Designing a minibinder against a DUF4019 domain-containing protein

The target is a DUF4019 domain-containing protein from Flavobacteriales.

Target sequence: MKKFIIILFGLLLFNNLLAQKHTTKYITEANKIGLEWWNQVNTSEYQKAYNLLSDILKTRFTFNSWKKQISLLMDEYGTFENRSVIDTYFMSEIEGLEDGFYVVIKYRSEYTKTKNHTENLLLKQNDNLKWEIFDFNYEFQNIEVPEKL
Starting minibinder sequence, the first parent sequence: MEEPRVIRYEVDGREYLVEVYRVAEDAFRIVIRTPDGEVYAVFQSAYLALVEGDEAVRALFASGVVTDEDLRAYVESLLERARARE

A model of the two together, with the target as the first chain:
Amino acid sequence: MKKFIIILFGLLLFNNLLAQKHTTKYITEANKIGLEWWNQVNTSEYQKAYNLLSDILKTRFTFNSWKKQISLLMDEYGTFENRSVIDTYFMSEIEGLEDGFYVVIKYRSEYTKTKNHTENLLLKQNDNLKWEIFDFNYEFQNIEVPEKL
Amino acid sequence: MEEPRVIRYEVDGREYLVEVYRVAEDAFRIVIRTPDGEVYAVFQSAYLALVEGDEAVRALFASGVVTDEDLRAYVESLLERARARE
Repeated sequence: MKKFIIILFGLLLFNNLLAQKHTTKYITEANKIGLEWWNQVNTSEYQKAYNLLSDILKTRFTFNSWKKQISLLMDEYGTFENRSVIDTYFMSEIEGLEDGFYVVIKYRSEYTKTKNHTENLLLKQNDNLKWEIFDFNYEFQNIEVPEKL
Repeated sequence: MEEPRVIRYEVDGREYLVEVYRVAEDAFRIVIRTPDGEVYAVFQSAYLALVEGDEAVRALFASGVVTDEDLRAYVESLLERARARE
């Protein structure tokens, strides 16, 4: 009994360590892609950034439509100054979404025209084990936005 | 640029102007203009809403049809957050 309990406990610890190692690997890989994508967006490499989008996003937005929307957003933000990761987490099941491996990355970002700016990415691993941009959102404040006539 | 739906809210005697832009079938940009002249902007999309949204946000996208009632409930939650800013 005691020997069986010790062996069972050792197996549980080993499995937890393996799961943690895989989760850390996926988060590390997704973080690299997320930072690459934001760098491409912030330096106006829009074709490269579009190529990192998932097929679902590419079906919803043509390159020209996406480029127009993202470039207007970057004009609204002003000049990029800094970005830091404030949270990441891995998920393998999301109610209402297709089964797969997902990473959420939450950023605190600094731009010259905005304040209290957060940007979040959802990445999904595709069938080739590469991480793609699956969704994004943002939240920010401006001190004042000039009224246009 | 696409014309937004404009909603006026009065909270505690102060008027907030809310502009709702539909960017895609399941993605919204919402801009709240406070009475002090500040702007609070949120972009919400379906997949991150399912991952991180509370029950009200998830309900907004779960049916595939955004109703006025669900949108109003979501906008009111954003107003609360905008008013809580420092």

The structures described here, and every effect on binding, come from a structure prediction model; none has been measured in a laboratory.

1. What does Val39Thr + Ser45Gly do, with both substitutions on the binder's strand 4? It is predicted to leave binding about the same, so the parent sequence stays as it is. Position 39 holds target Asn142 through a backbone-to-backbone hydrogen bond, which any side chain can leave intact, and Thr39 does. Ser45 hydrogen-bonds to target Asp135 and to the backbone of Phe136; Gly45 has no side chain to do either, but its own backbone bonds to Asn137. That replacement may be why little is lost.

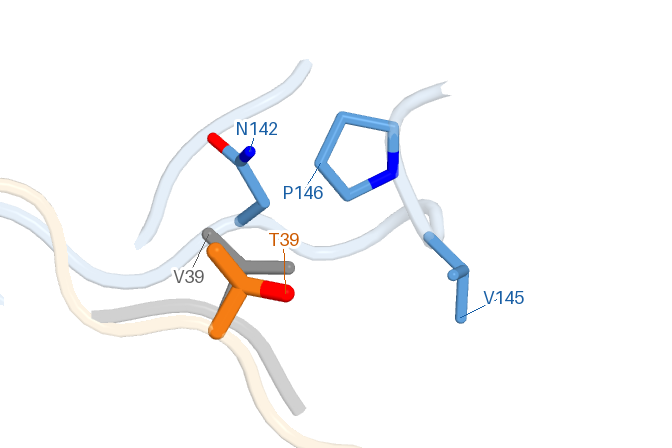
Close-up of Val39Thr, with the old side chain in gray, the new one in orange and target residues Asn142, Val145 and Pro146 in blue. Only one of the repeated predictions is pictured each time, with dashes for its possible hydrogen bonds; the text follows the consensus of the predictions, so the two can differ.

2. How much does Arg33Lys matter, on strand 3 of the binder? Hardly at all: predicted binding is about the same, and the parent sequence is kept. Neither Arg33 nor Lys33 makes a steady contact with the target, and both carry a positive charge, so a small effect is unsurprising. The model does lose a hydrogen bond and packing between the binder's Tyr40 and target Glu139, but with no visible cost overall.

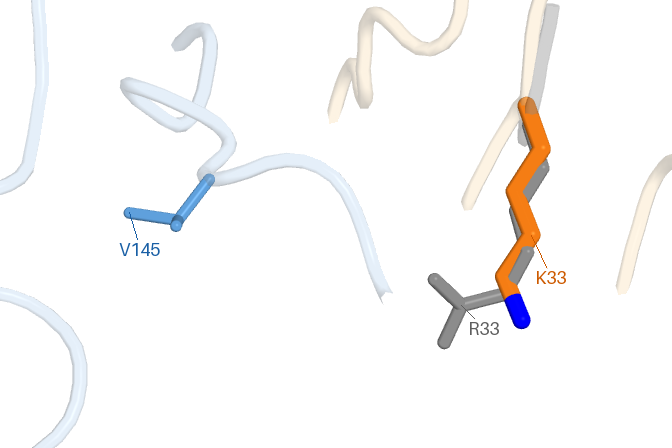
Close-up of Arg33Lys, with target residue Val145 drawn.

3. Can the binder's helix 1 do without a side chain at position 51, as in Val51Gly? This substitution is predicted to weaken binding greatly, and it is not carried forward. Val51 packs against target Tyr89, Met91, Ile94 and Leu122, a largely greasy patch. Gly51 makes no steady contact, and the whole binder settles in a different pose. Losing the hydrophobic side chain is the likely trigger, though a shifted pose makes contact-by-contact comparison unreliable.

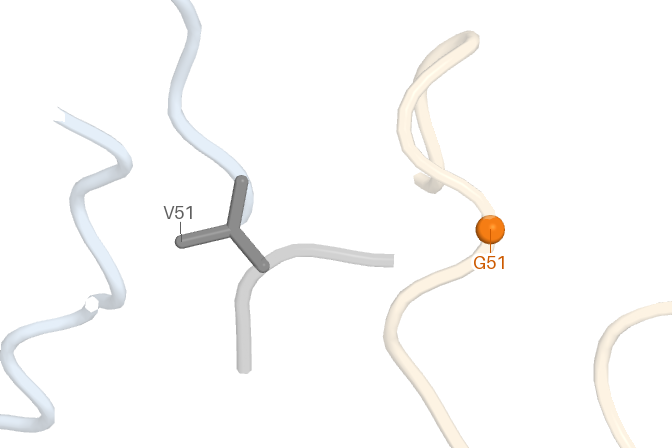
Close-up of Val51Gly, with the old binder laid onto the new pose; no target residue is close enough to be drawn.

4. What follows from Phe43Arg + Arg85Tyr, one substitution on strand 4 and one on helix 3? Together they are predicted to strengthen binding clearly, and both are carried forward into a new parent sequence. Phe43 packs on target Phe136, Asn137 and Tyr138. Arg43 still packs on Phe136 and Tyr138, keeps the backbone pairing with Tyr138, and adds a salt bridge to Asp135 and a hydrogen bond to the backbone of Phe136. On helix 3, Arg85 packs on Gln141 alone, while Tyr85 reaches Asn116 as well. A positive charge facing Asp135 is a plausible part of the gain, but the two substitutions arrive together and the credit cannot be divided.

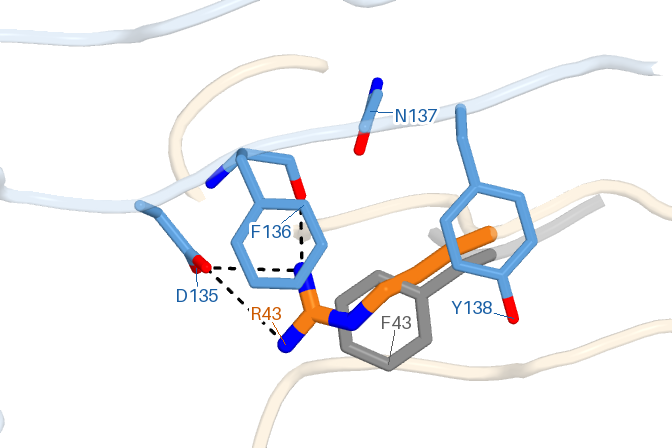
Close-up of Phe43Arg, with target residues Asp135, Phe136, Asn137 and Tyr138 drawn.

5. Does a longer greasy side chain help at position 39, through Val39Leu? Predicted binding comes out about the same, so valine stays. The backbone pairing with target Asn142 survives again. Val39 packs on Asn142 and Pro146, whereas Leu39 packs on Asn142 only, so the extra length brings no added contact. With the main hydrogen bond coming from the backbone, this position seems to care little about its side chain.

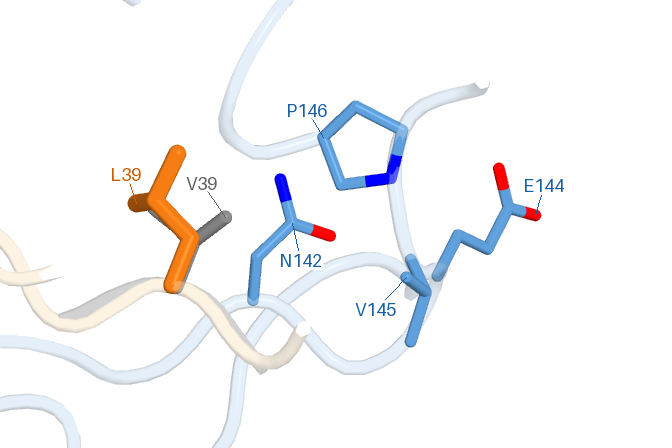
Close-up of Val39Leu, with target residues Asn142, Glu144, Val145 and Pro146 drawn.

6. What if the charge at position 43 is reversed, in Ala24Leu + Arg43Glu, on strands 2 and 4? The pair is predicted to weaken binding by a large margin, and the parent sequence stands. Leu24 gains packing on target Phe61, which Ala24 only grazes. Arg43, meanwhile, gives up its salt bridge with Asp135 and its hydrogen bond to the backbone of Phe136; Glu43 bonds to and packs on Tyr138 instead. A negative side chain near the negative Asp135 is a likely source of trouble, although Ala24Leu is never tested apart from it.

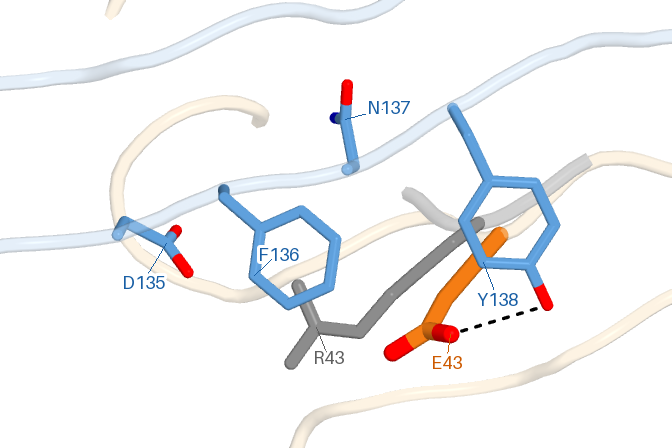
Close-up of Arg43Glu, with target residues Asp135, Phe136, Asn137 and Tyr138 drawn.

7. How does Glu52Leu + Tyr85Gln fare, with changes on helices 1 and 3? It is predicted to weaken binding, and neither substitution is kept. Glu52 hydrogen-bonds to target Asn120; Leu52 cannot, and packs on Tyr89 instead. Tyr85 packs on Asn116 and Gln141, while Gln85 makes only slight contact with Asn116. Both sites lose something, perhaps a polar partner at one and aromatic surface at the other, and this round cannot say which loss weighs more.

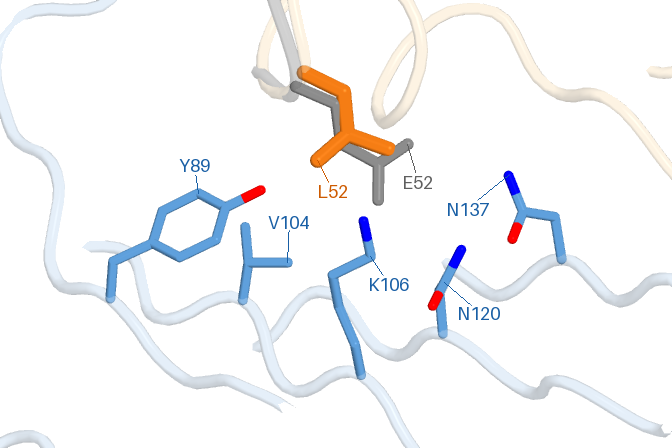
Close-up of Glu52Leu, with target residues Tyr89, Val104, Lys106, Asn120 and Asn137 drawn.

8. Is bigger better at position 51, when Val51Phe is combined with Gln44His? The combination is predicted to weaken binding, so the parent sequence is unchanged. This is a puzzle on contacts alone: Phe51 keeps the packing of Val51 on target Met91, Ile94, Val104 and Leu122 and adds Tyr89. Position 44 has only marginal contact with Asn137 before and after. Elsewhere, the binder's Tyr47 loses its hydrogen bond to and packing on Arg60. The bulky ring may fit poorly, but the contacts do not prove it, and His44 may share the blame.

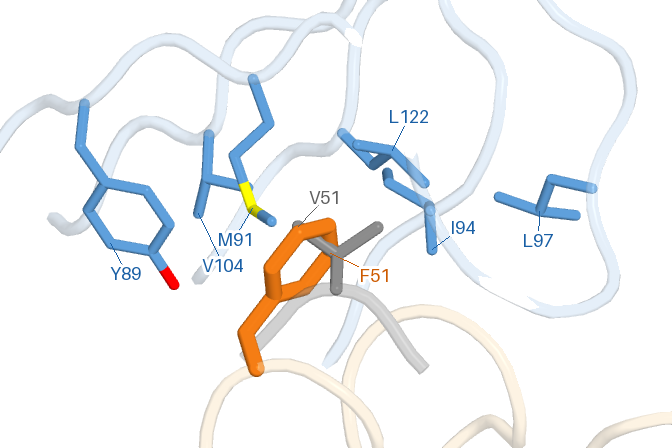
Close-up of Val51Phe, with target residues Tyr89, Met91, Ile94, Leu97, Val104 and Leu122 drawn.

9. Can strand 4 give up a charged side chain, as in Glu38Ala? Yes: this single substitution is predicted to strengthen binding clearly, and Ala38 joins Arg43 and Tyr85 in the new parent sequence. The result looks odd at first, because Glu38 forms a salt bridge with target Lys115 and Ala38 makes only slight contact with Glu144. That nearby Glu144 suggests one reason: a negative side chain here may pay a repulsion that alanine avoids. The contacts alone do not settle the matter.

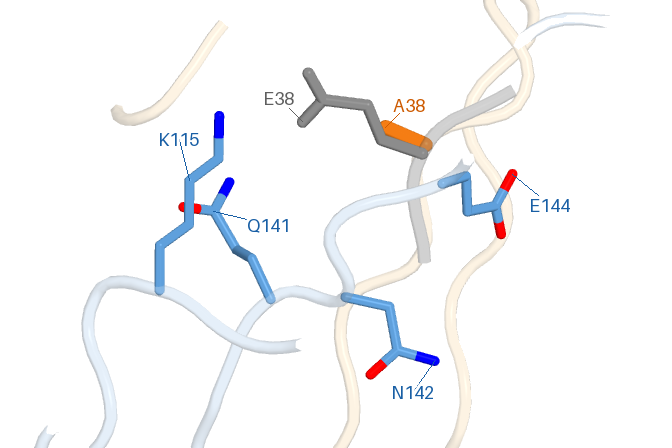
Close-up of Glu38Ala, with target residues Lys115, Gln141, Asn142 and Glu144 drawn.

10. What happens when position 51 shrinks rather than grows, in Gln44Thr + Val51Ala? Binding is predicted to weaken, and the parent sequence is retained. Val51 packs on target Met91, Ile94 and Leu122; the smaller Ala51 reaches only Ile94. Thr44, like Gln44, scarcely meets Asn137. Lost hydrophobic contact at 51 is the more visible change, but with two substitutions made at once, Thr44 cannot be cleared.

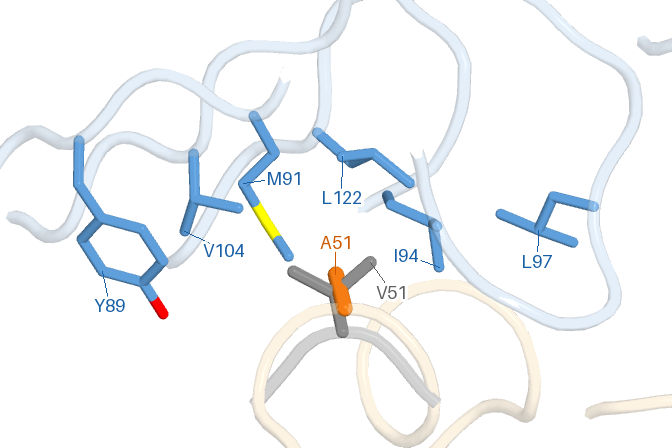
Close-up of Val51Ala, with target residues Tyr89, Met91, Ile94, Leu97, Val104 and Leu122 drawn.

11. And if Gln44Thr is paired instead with Ala59Glu, on helix 2? This version too is predicted to weaken binding, and it is set aside. Neither site offers a good explanation: Thr44 has the same marginal contact with target Asn137 as Gln44, and position 59 has no steady contact with either residue. The binder's Glu52 does lose its hydrogen bond to Tyr89, and Ser45 loses packing on Asp135, but how the substitutions cause this is unclear.

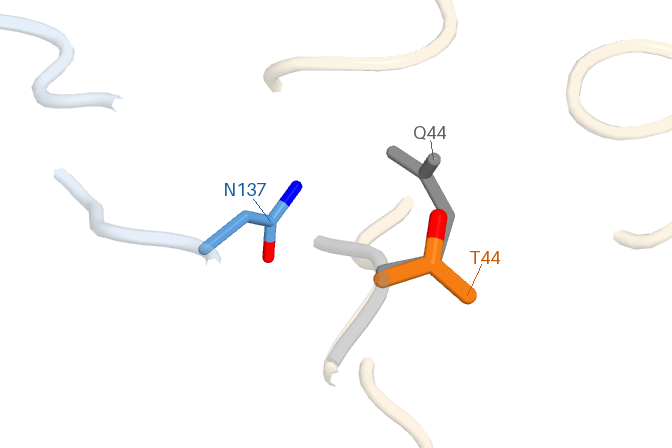
Close-up of Gln44Thr, with target residue Asn137 drawn.

12. Does Ser45Lys, on strand 4, profit from a positive charge near the target's acidic residues? No; it is predicted to weaken binding severely, and serine remains. Lys45 does form a salt bridge with target Asp135, replacing the hydrogen bond from Ser45, but the backbone hydrogen bond to Asn137 disappears. Arg43 already pairs with Asp135, so a second long, positive side chain may be one too many in a small space. A new salt bridge is no guarantee of a better interface.

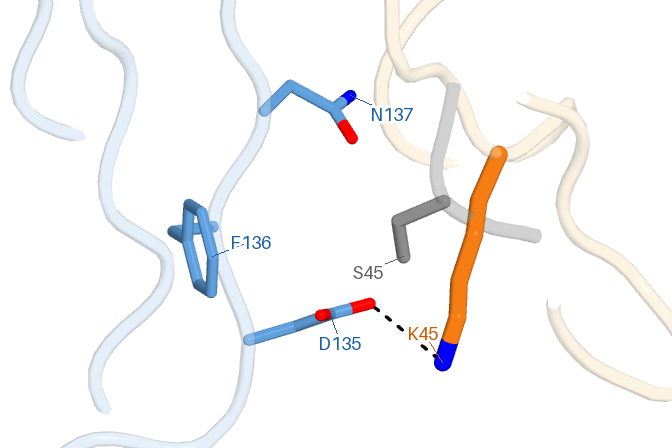
Close-up of Ser45Lys, with target residues Asp135, Phe136 and Asn137 drawn.

13. Can Val51Ala be tolerated alongside Ala82Phe, a substitution on helix 3? Here predicted binding is about the same, and the parent sequence is not replaced. Ala51 packs on target Met91 and Ile94 but misses Leu122. Phe82 packs on Glu139, where Ala82 has only a slight contact with Gln141. The new aromatic surface might offset the loss at 51, although Tyr40 gives up its own contacts with Glu139 and Tyr85 its packing on Gln141.

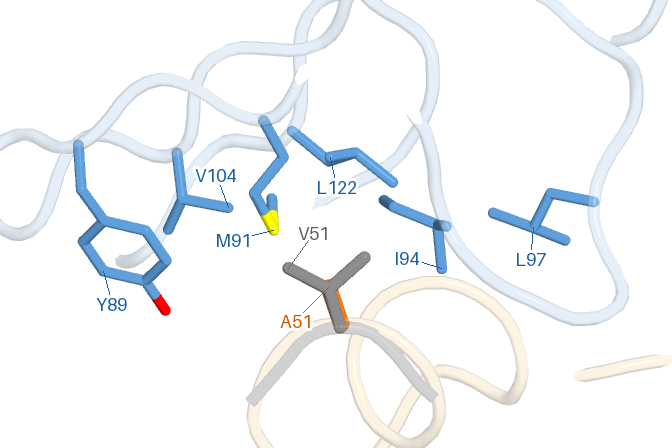
Close-up of Val51Ala, with target residues Tyr89, Met91, Ile94, Leu97, Val104 and Leu122 drawn.

14. What does Val51Ala do entirely on its own? It is predicted to weaken binding, so valine holds its place. Ala51 packs only on target Ile94, losing Met91 and Leu122, which fits the idea that a smaller side chain fills this greasy patch less well. Tyr40 also loses its hydrogen bond to Glu139. This round shows that the alanine is enough to do harm without any change at position 44, and it makes some compensation by Phe82 in the previous round more plausible.

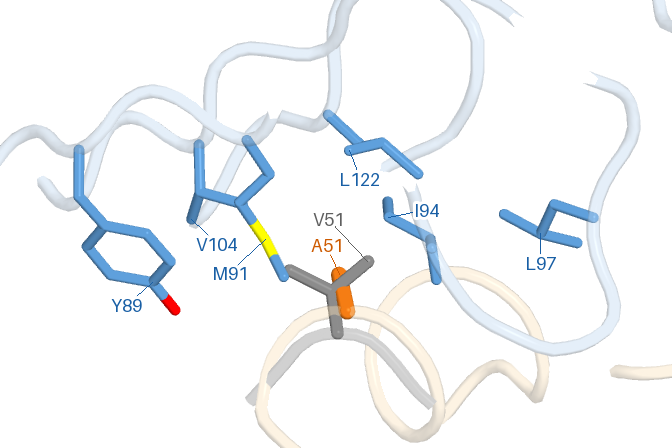
Close-up of Val51Ala as a single substitution, with target residues Tyr89, Met91, Ile94, Leu97, Val104 and Leu122 drawn.

15. How does helix 1 respond to a reversed charge in Glu52Lys? Badly: the substitution is predicted to weaken binding by a wide margin, and it is dropped. Glu52 hydrogen-bonds to target Tyr89 and Asn120, while Lys52 has just a slight contact with Tyr89. The target's Lys106 lies close by, so repulsion between two positive charges is a reasonable explanation, added to the lost hydrogen bonds.

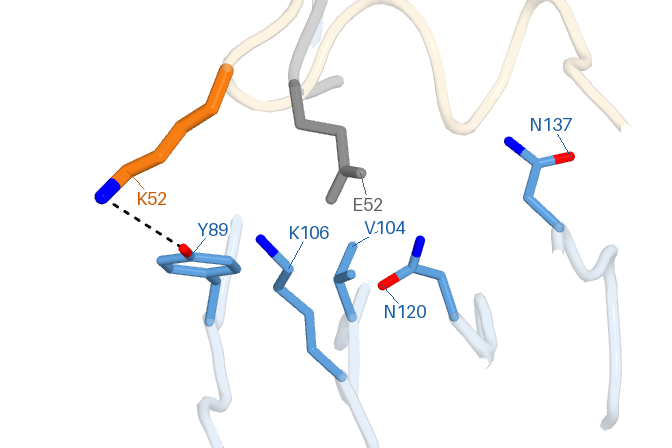
Close-up of Glu52Lys, with target residues Tyr89, Val104, Lys106, Asn120 and Asn137 drawn.

16. Can a shorter, neutral side chain stand in on strand 3, in Arg29Asn? Binding is predicted to weaken greatly, and arginine is kept. Arg29 forms a salt bridge with target Glu76 and a hydrogen bond to Tyr138. Asn29 retains only the second. The missing positive charge opposite Glu76 is the likeliest cause, and Arg43 also loses its salt bridge with Asp135 in this model.

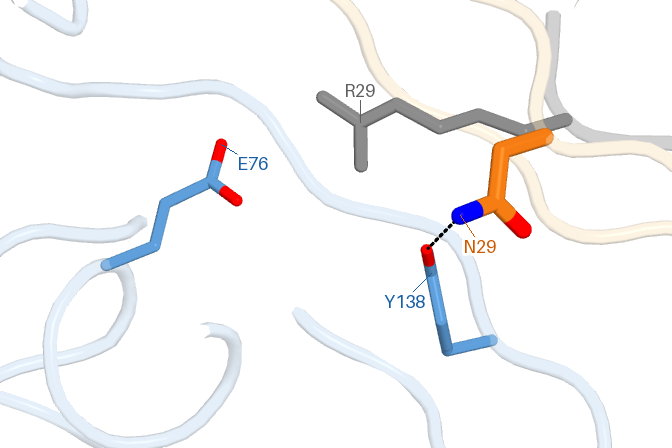
Close-up of Arg29Asn, with target residues Glu76 and Tyr138 drawn.

17. Would a large aromatic side chain do better at the same place, through Arg29Tyr? It is again predicted to weaken binding greatly, and the parent sequence survives. Tyr29 reaches both former partners, with a hydrogen bond to target Glu76 and packing on Tyr138. What it lacks is the charge. Since Asn29 and Tyr29 differ in size yet both do badly, the salt bridge with Glu76 seems to be what counts.

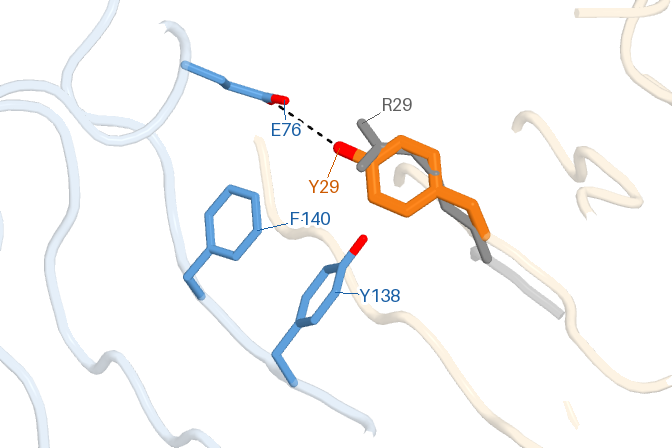
Close-up of Arg29Tyr, with target residues Glu76, Tyr138 and Phe140 drawn.

18. What comes of Ala38Leu + Val42Ala, two substitutions on strand 4? Together they are predicted to weaken binding, and neither is adopted. Leu38 gains packing on target Gln141, and Ala42 still packs on Glu139 as Val42 does, so the local contacts do not account for the result. Farther off, Glu52 loses its hydrogen bond to Tyr89 and Ser45 its packing on Asp135. Which substitution is responsible remains open.

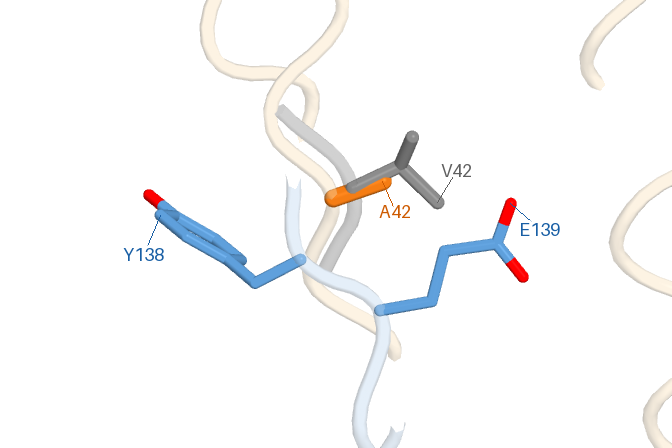
Close-up of Val42Ala, with target residues Tyr138 and Glu139 drawn.

The best design is therefore the parent sequence from round 9, which carries Phe43Arg + Arg85Tyr + Glu38Ala and is predicted to bind far more strongly than the starting sequence.

Final minibinder sequence: MEEPRVIRYEVDGREYLVEVYRVAEDAFRIVIRTPDGAVYAVRQSAYLALVEGDEAVRALFASGVVTDEDLRAYVESLLERARAYE

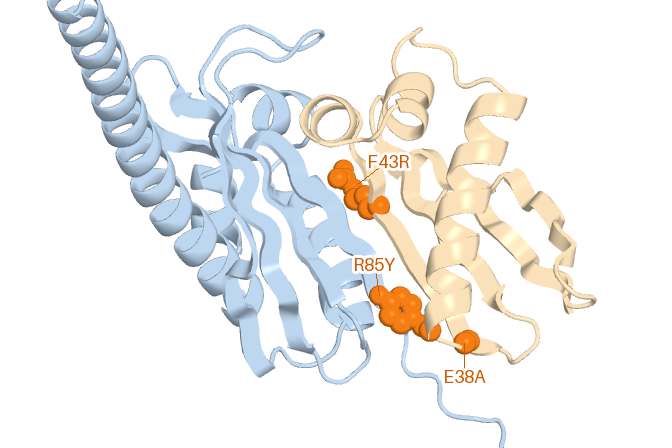
The whole final complex, with the target in pale blue, the binder in pale orange, and the side chains that differ from the start as orange spheres.

What does this target want from a binder? The predictions favor a strand that pairs with the target's edge through its backbone, flanked by a few well-chosen side chains. Position 29 should be arginine, facing Glu76: both neutral replacements fare very badly. Position 52 should stay glutamate, near Tyr89, Asn120 and Lys106; lysine is strongly disfavored, and leucine appears only in a losing pair. Position 51 calls for a mid-sized greasy side chain against Met91, Ile94 and Leu122. Glycine is far too little and alanine alone is too small, while phenylalanine loses in company with His44.

On strand 4, arginine at 43 suits Asp135, though its gain is shared with Tyr85, and the failure of glutamate there is shared with Leu24. Position 45 favors something small: lysine does great harm, while glycine, tested with Thr39, costs little. Alanine beats glutamate at 38. Position 39 is forgiving, since its backbone does the main work, and position 33 accepts lysine as readily as arginine.

The things to avoid are negative charge near Asp135, positive charge near Lys106, and a hole in the greasy patch under position 51. It also pays not to judge a substitution by its new contacts alone, since Lys45 gains a salt bridge and is still predicted to bind much worse.